# Designing a nanobody against 5-formyltetrahydrofolate cyclo-ligase

The target is 5-formyltetrahydrofolate cyclo-ligase, an enzyme of folate metabolism from Gammaproteobacteria.

Target sequence: MNQDLHKLRTQLKARRALLSDQYIETASQKFSDNFWQMQFTKRAQRIAVYMPTRGEIDCQPIIDMAWMRKKRIFAPILRGKQINFAPLNPDSKLVLNRYNILEPVYSKCSLIKPRQLDIVIVPLLAFDSNLNRLGMGGGYYDRSFAFSKTNLHWRHPRLVGAAYSFQHVDSLQPTSWDVPLHCVITEKESVGSY

Starting nanobody: QVQLQESGGGLVQPGGSLRLSCAASGLTFRIYAMGWFRQAPGKEREFVAMIQWKSGSTDYADSVKGRFTISRDNGKNTVYLQMDSLKPEDTAVYYCAAPYMEVDSSRVYQYKRSWGQGTQVTVSS

This is the structural model for those sequences.
Amino acid sequence: MNQDLHKLRTQLKARRALLSDQYIETASQKFSDNFWQMQFTKRAQRIAVYMPTRGEIDCQPIIDMAWMRKKRIFAPILRGKQINFAPLNPDSKLVLNRYNILEPVYSKCSLIKPRQLDIVIVPLLAFDSNLNRLGMGGGYYDRSFAFSKTNLHWRHPRLVGAAYSFQHVDSLQPTSWDVPLHCVITEKESVGSY
Amino acid sequence: QVQLQESGGGLVQPGGSLRLSCAASGLTFRIYAMGWFRQAPGKEREFVAMIQWKSGSTDYADSVKGRFTISRDNGKNTVYLQMDSLKPEDTAVYYCAAPYMEVDSSRVYQYKRSWGQGTQVTVSS
Repeated sequence: MNQDLHKLRTQLKARRALLSDQYIETASQKFSDNFWQMQFTKRAQRIAVYMPTRGEIDCQPIIDMAWMRKKRIFAPILRGKQINFAPLNPDSKLVLNRYNILEPVYSKCSLIKPRQLDIVIVPLLAFDSNLNRLGMGGGYYDRSFAFSKTNLHWRHPRLVGAAYSFQHVDSLQPTSWDVPLHCVITEKESVGSY
Repeated sequence: QVQLQESGGGLVQPGGSLRLSCAASGLTFRIYAMGWFRQAPGKEREFVAMIQWKSGSTDYADSVKGRFTISRDNGKNTVYLQMDSLKPEDTAVYYCAAPYMEVDSSRVYQYKRSWGQGTQVTVSS
């Protein structure tokens, strides 16, 4: 069971590593187009993105359009076992964290808590049609958004998975601590509600 | 730094056409997109069109779809905005912009956006 997930992670990471820069850029623009077509994005003002690792679908087109539309963008920072979010502005400075992922330079008073966000774009390695996801294995998003499971009427933040269409697998087994996604958006489609 | 120079603005009658160009120089290999924005008198600057640097994928504001076309030349250092079926509402200063990321010797990364000086487009009978 754990060996099956480990094999799947390895296979999908390897496929991502083979993507050309041009493929990533094209898919990332289409992903952004599909994201902004969703009705729930029209009223959203505080949107958290992720800074990509090698081969991940890139949020940069979403970031650029959000800045043009005067929406606030936030990027994750690791604080202990949790994620907090710092503003990402058109003139932000960023440094690599201990996992070689870019984090914006921030002041503590500028941090925003997960509950304060309207939309959170969540990276993943795989997803299925029931919106189960396979992450990198660190559990940071599940821990940081666990509160959304205890309030069935919680409207914010909406968790939006970001993926390539080839990351759509037949089925994944959820666990009791997995935080559900509102939808998954790829370069080809949106999967789930709304 | 990335430096941008626009040209091609002017006075045109409603229904007419103009072609704007924007030449980029400097650290152009760090550009990931180029685009056009406009600012009418008394209004905030608004997005018009954008083209991705490598893929050539384009995006447009709803107000200009079907009338404006963004493109880039084979040299990849110049973008164009073909503006057809111009309306008085299109009157504005048009700015070229290029977002990019800079990294210094201390491995601090920074988002930057270069802007051109702007070129006036006036649509009037």

The site spans a helix bearing Glu25, Gln29 and Asp33, another running through Gln60 to Arg69, and a loop and strand from Leu88 to Val95. Both chains are numbered sequentially, without an antibody numbering scheme.

All structures and binding outcomes here are computed predictions, not laboratory measurements. Each candidate is compared with the parent sequence, the best design so far. Replacements are always in the nanobody, and the residues they contact are the target's.

## The CDR loops across the site

In CDR1, Tyr32 packs on Gln60 and hydrogen-bonds to it and Asp64, while CDR2's Ser55 rests on Glu25 and Thr26, with a backbone hydrogen bond to Glu25. How does Y32L/S55D fare?

It ranks lower, and its pose is uncertain. Removing the ring or placing a negative charge beside Glu25 could be responsible.

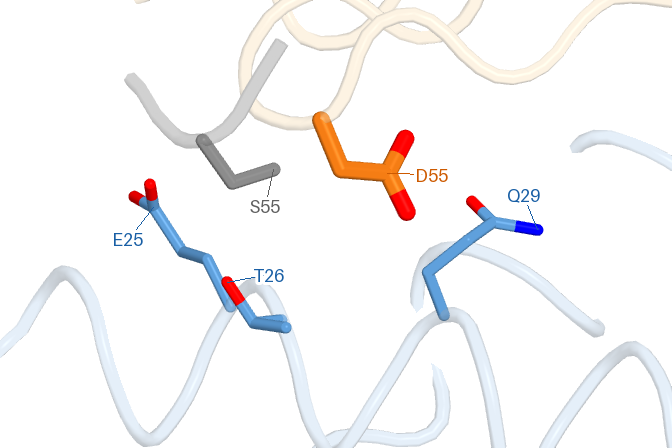
S55D near Glu25, Thr26 and Gln29, with the old side chain gray, the new one orange and target residues blue. These views use one predicted model apiece and draw its polar contacts as dashes; the discussion ignores those that don't recur across predictions.

CDR3's Tyr111 lies against Gln60, Trp67, Leu88 and Leu94, hydrogen-bonding to Gln60 and pairing backbones with Ser92. What happens when both it and Tyr32 change in Y32D/Y111D?

The candidate ranks worse and cannot be placed reliably. Aspartate probably suits neither the hydrophobic surroundings of position 111 nor the acidic Asp64 near position 32.

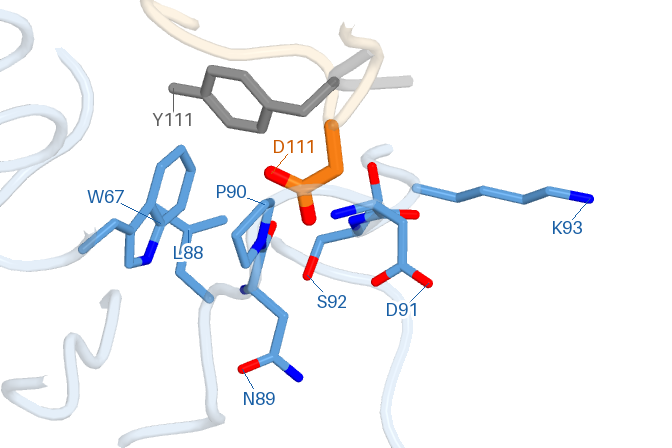
Y111D laid onto the parent's pose, near Trp67, Leu88 and Pro90.

What does S55G/Y111W do, trimming the serine by Glu25 and enlarging the ring by Trp67?

This pair ranks lower, with no dependable pose. Tryptophan may fit poorly, or glycine may loosen CDR2.

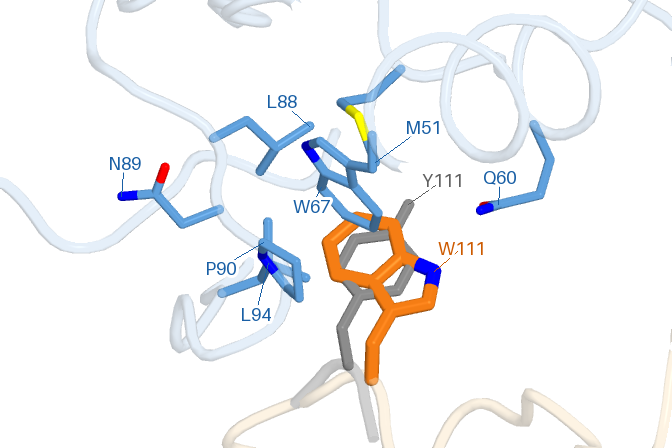
Y111W among Gln60, Trp67, Leu88 and Leu94.

CDR2's Asp59 sits near the like-charged Asp33, and CDR3's Gln110 packs on Lys93 and hydrogen-bonds to the Asp91 backbone. How does Y32G/D59R/Q110E compare, given that it also removes the ring on Gln60?

It ranks worse, and no clear binding mode emerges. The new charges look complementary to Asp33 and Lys93, but any benefit may be masked by losing the ring.

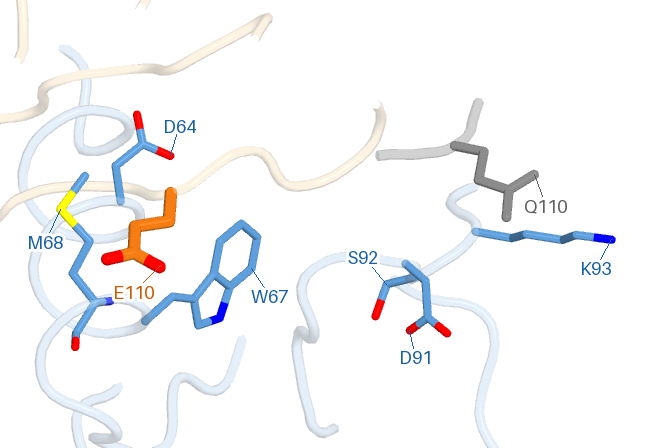
Q110E laid onto the parent's pose, near Asp91, Ser92 and Lys93.

Gln52 in CDR2 packs against Gln29 and hydrogen-bonds to it. What is the effect of Q52I?

Alone, it ranks lower and leaves the pose in doubt. Isoleucine cannot form side-chain hydrogen bonds, which this polar spot probably favors.

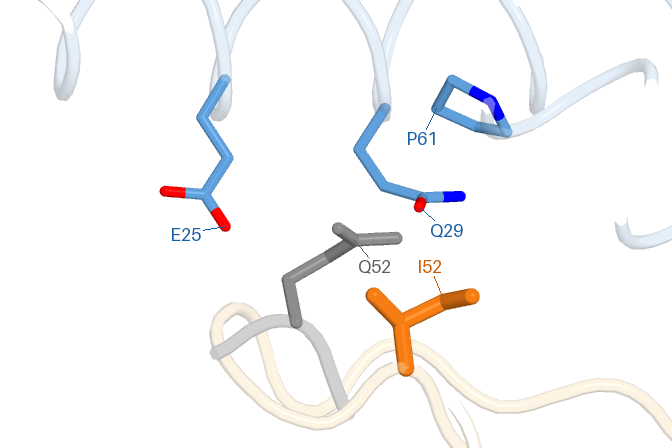
Q52I beside Glu25, Gln29 and Pro61.

CDR2's Ser57 also rests on Gln29, while CDR3's Arg113 only grazes Trp67. Where does S57L/R113N land?

It ranks below the parent sequence, without a trustworthy pose. Leucine may crowd Gln29, though asparagine could share the blame.

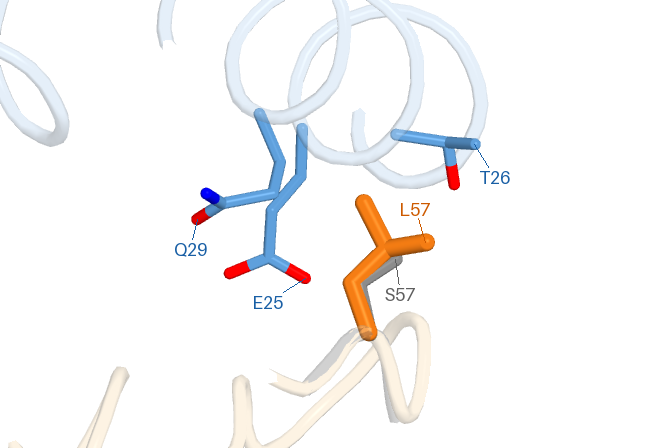
S57L laid onto the parent's pose, near Glu25, Thr26 and Gln29.

Pro99 in CDR3 has no consistent partner. What comes of Y32N/S57R/P99A, which also alters the contacts with Gln60, Asp64 and Gln29?

The trio ranks worse, its placement unresolved. The missing ring at 32 or added bulk at 57 could explain this.

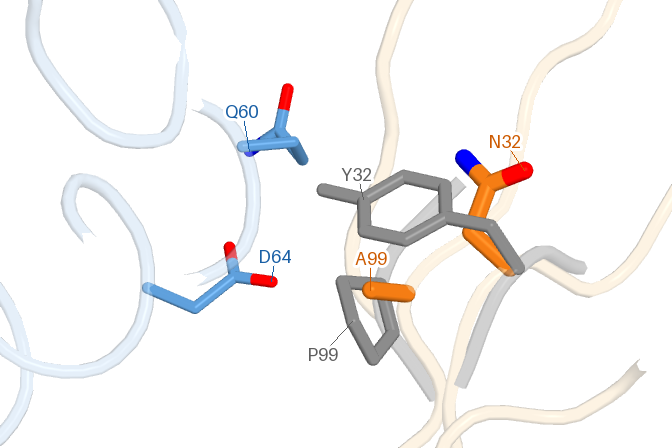
Y32N and P99A laid onto the parent's pose, near Gln60 and Asp64.

CDR3's Tyr109 pairs backbones with Leu94 and covers Leu94, Leu96 and Leu102. How does S55Q/Y109L do, with a longer side chain by Glu25 as well?

It ranks lower, with no convincing pose. Leucine may cover this hydrophobic patch less well than a ring, or glutamine may be too large.

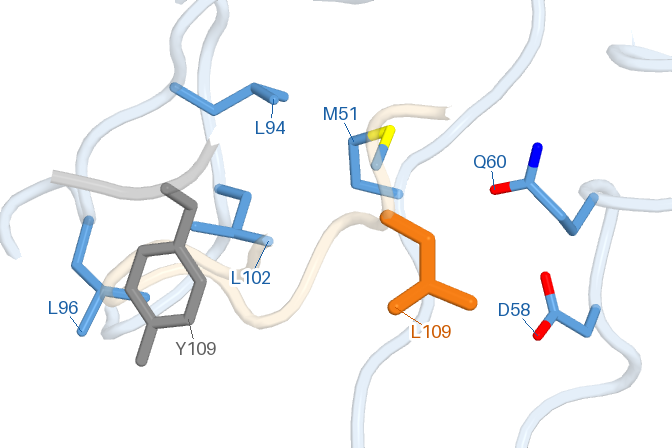
Y109L laid onto the parent's pose, near Leu94, Leu96 and Leu102.

What about Y32F/Y109R/Y111F, which changes the tyrosines on Gln60, the leucine patch and Trp67?

A worse ranking follows, and the pose is unreliable. Putting a charge among leucines or losing Tyr111's hydroxyl are plausible causes.

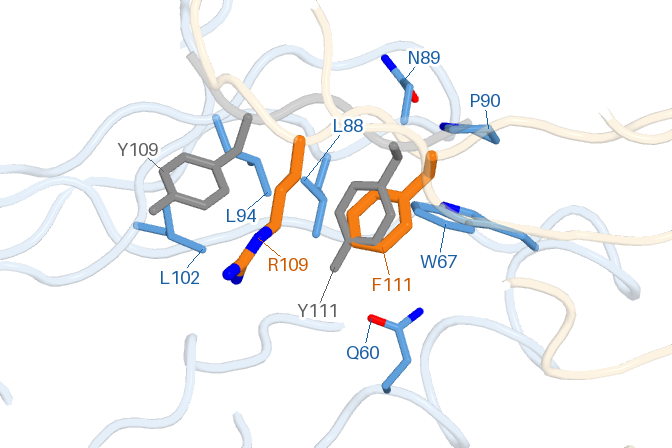
Y111F and Y109R near Gln60, Trp67, Leu94 and Leu102.

How does S55R alone perform, at the serine against Glu25 and Thr26?

Despite offering Glu25 an opposite charge, it ranks lower and has no settled pose. With aspartate, glycine and glutamine also appearing in lower-ranked candidates, this turn may prefer a small, neutral, polar side chain.

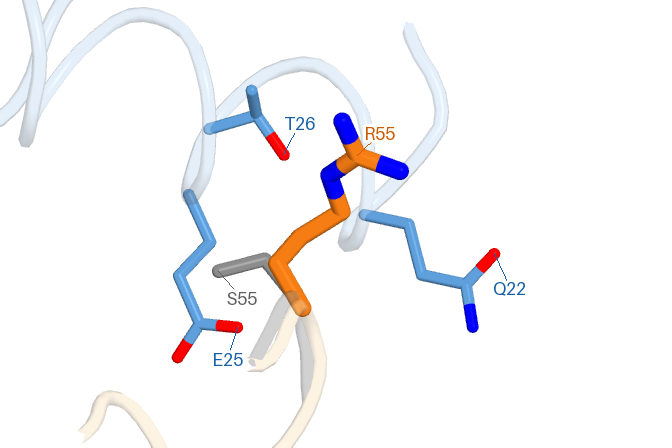
S55R laid onto the parent's pose, near Gln22, Glu25 and Thr26.

Arg107 in CDR3 brushes Leu94 and Leu96. What does R107W bring?

It ranks worse, and the model cannot position it with confidence. The old contacts do not explain why.

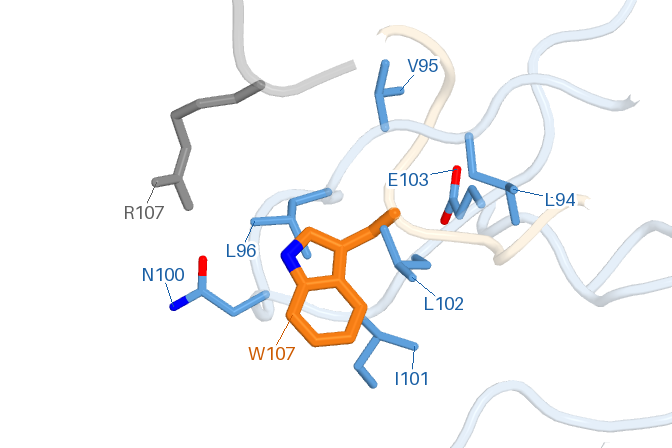
R107W laid onto the parent's pose, near Leu94, Leu96 and Leu102.

## The helical face and its neighbors

CDR2's Trp53 makes only glancing contact with Glu25, and Pro99 has no steady contact. How does W53S/P99I rank?

It ranks far higher and becomes the parent sequence. Ser53 has no steady partner, but Ile99 packs on Asp64, Trp67 and Met68. Ala33 and Met50 now reach Asp64, and Arg45 gains a backbone hydrogen bond to Lys70. The Glu44–Lys70 salt bridge and the Gln52–Gln29 and Lys54–Glu25 hydrogen bonds are lost. Hydrophobic packing on the helix plausibly outweighs those losses, although removing Trp53 may contribute too.

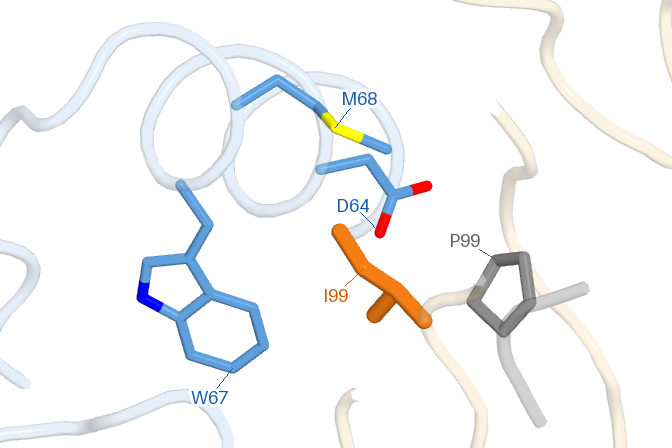
P99I against Asp64, Trp67 and Met68.

In this parent sequence, Tyr32 packs on Gln60 and Ser57 on Gln29. What follows from Y32G/S57V?

The candidate ranks far lower. Gly32 scarcely reaches Asp64, and Val57 rests on Asp33 instead of Gln29. Gln110 gains a hydrogen bond to the Ser92 backbone, but Met50 leaves Asp64. The loss of ring packing is a likely contributor.

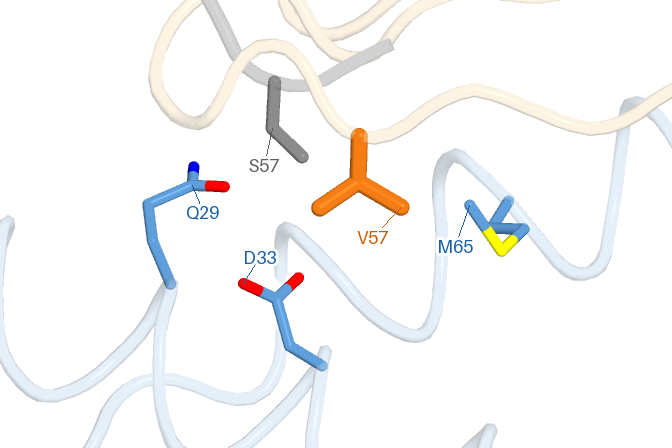
S57V near Gln29, Asp33 and Met65.

CDR2's Met50 lies across Asp64, Met65 and Met68, and Tyr111, still bonded to Gln60, now also touches Pro90. How does M50F/Y111F compare?

It ranks far worse, with no credible pose. A rigid ring may not fit where flexible methionine does, and Phe111 lacks the hydroxyl to bond with Gln60.

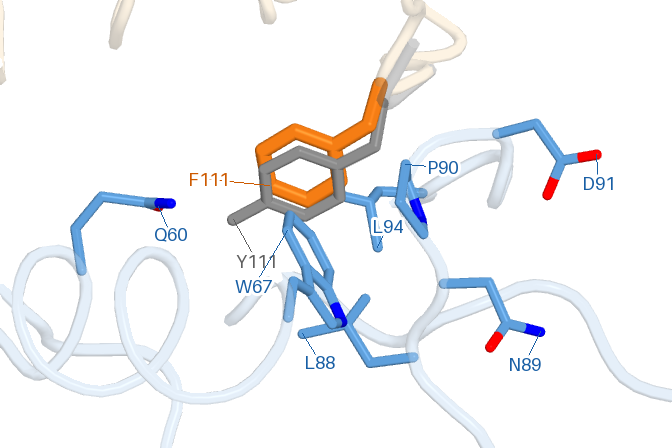
Y111F among Gln60, Trp67, Leu88 and Pro90.

Tyr32 rests on Gln60, while CDR3's Tyr100 and Glu102 have no regular partners. Where does Y32F/Y100T/E102S fall?

It ranks higher, and all three replacements are carried forward. Phe32 keeps the packing on Gln60, suggesting that the hydroxyl is dispensable here. Thr100 and Ser102 make no steady contacts, while Gln110 adds a hydrogen bond to the Ser92 backbone. These contacts do not reveal which replacement helps.

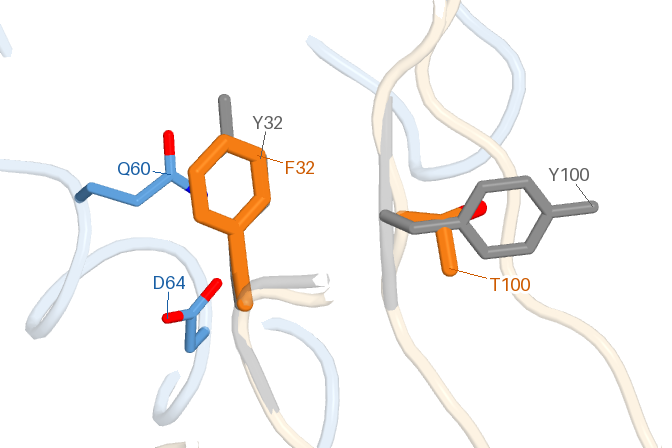
Y32F and Y100T, with the target's Gln60 and Asp64.

## Around Trp67 and the Pro90 loop

Tyr111 still bonds to Gln60 and nestles among Trp67, Leu88, Pro90 and Leu94. What does Y111R do?

This single replacement ranks far lower, leaving no reliable pose. Together with the aspartate, tryptophan and phenylalanine candidates, it suggests a pocket suited to tyrosine's size and polar tip.

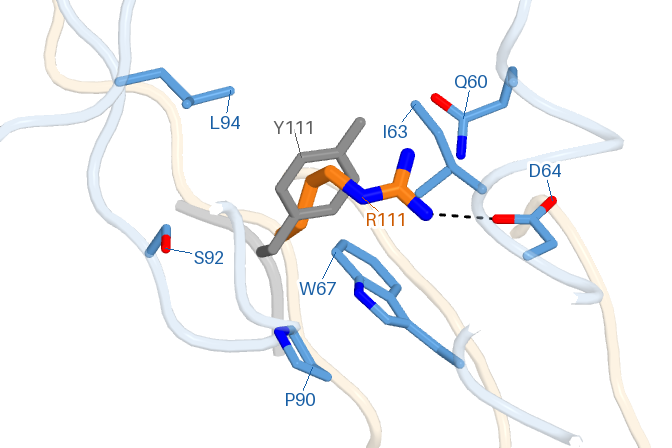
Y111R near Gln60, Asp64, Trp67 and Leu94.

Arg113 now hydrogen-bonds to the Trp67 backbone, packs on Pro90 and pairs backbones with it. How does R113M fare?

It ranks better and becomes the parent sequence. Met113 gives up the bond to Trp67, keeps the Pro90 contacts and adds packing on Met68. A long nonpolar side chain probably suits this surface better than charged arginine or the short, polar asparagine tried earlier.

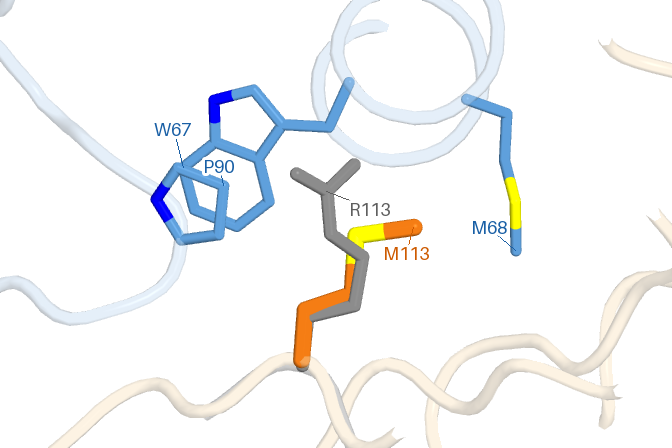
R113M beside Trp67, Met68 and Pro90.

With Phe32 on Gln60 and Met113 on Met68 and Pro90, what is the result of F32G/M113R?

The pair ranks far worse. Gly32 only skims Asp64, and Arg113 keeps Pro90 but trades Met68 for a backbone hydrogen bond to Asp91. Tyr111 gains contact with Asp91, while the Arg45–Lys70 bond and Ile99's packing on Asp64 disappear. Both replacements probably cost useful packing.

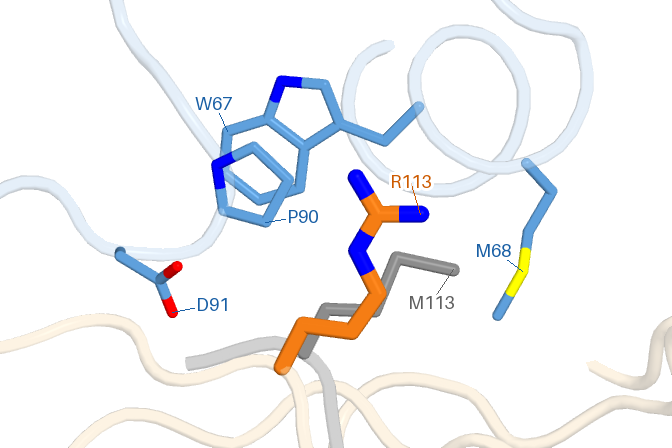
M113R near Trp67, Met68, Pro90 and Asp91.

## What the target asks of a binder

The best design carries Y32F/W53S/P99I/Y100T/E102S/R113M. It ranks far higher than the starting nanobody, and its interface is predicted with confidence.

Its sequence: QVQLQESGGGLVQPGGSLRLSCAASGLTFRIFAMGWFRQAPGKEREFVAMIQSKSGSTDYADSVKGRFTISRDNGKNTVYLQMDSLKPEDTAVYYCAAITMSVDSSRVYQYKMSWGQGTQVTVSS

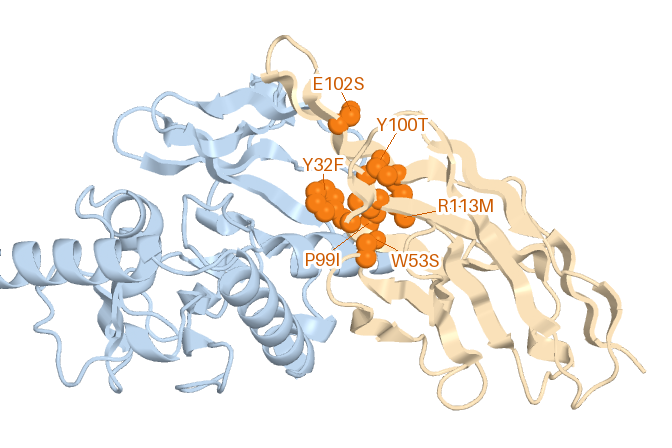
The whole final complex, with the target pale blue, the nanobody pale orange and changed side chains as orange spheres.

The predictions favor hydrophobic coverage of the target's Trp67 and Met68, supplied by the nanobody's Ile99 and Met113, with Phe37, Phe47 and Met50 also on Met68. They favor tyrosine at 111, between Gln60 and the hydrophobic pocket, and an aromatic ring at 32. Tyr109 covers the target's Leu94 and Leu102, and backbone hydrogen bonds fasten CDR3 along Pro90, Ser92 and Leu94.

CDR2 appears to need polar side chains: Gln52 bonds to the Pro61 backbone, Ser55 and Ser57 bond to Gln29, and Asp59 forms a salt bridge with Arg69.

The predictions argue against charge at 111 or 113, bulk at 55 and isoleucine at 52. Less certainly, since these replacements came with others, they also disfavor removing the rings at 32 or 109 and enlarging the residues at 50 or 57.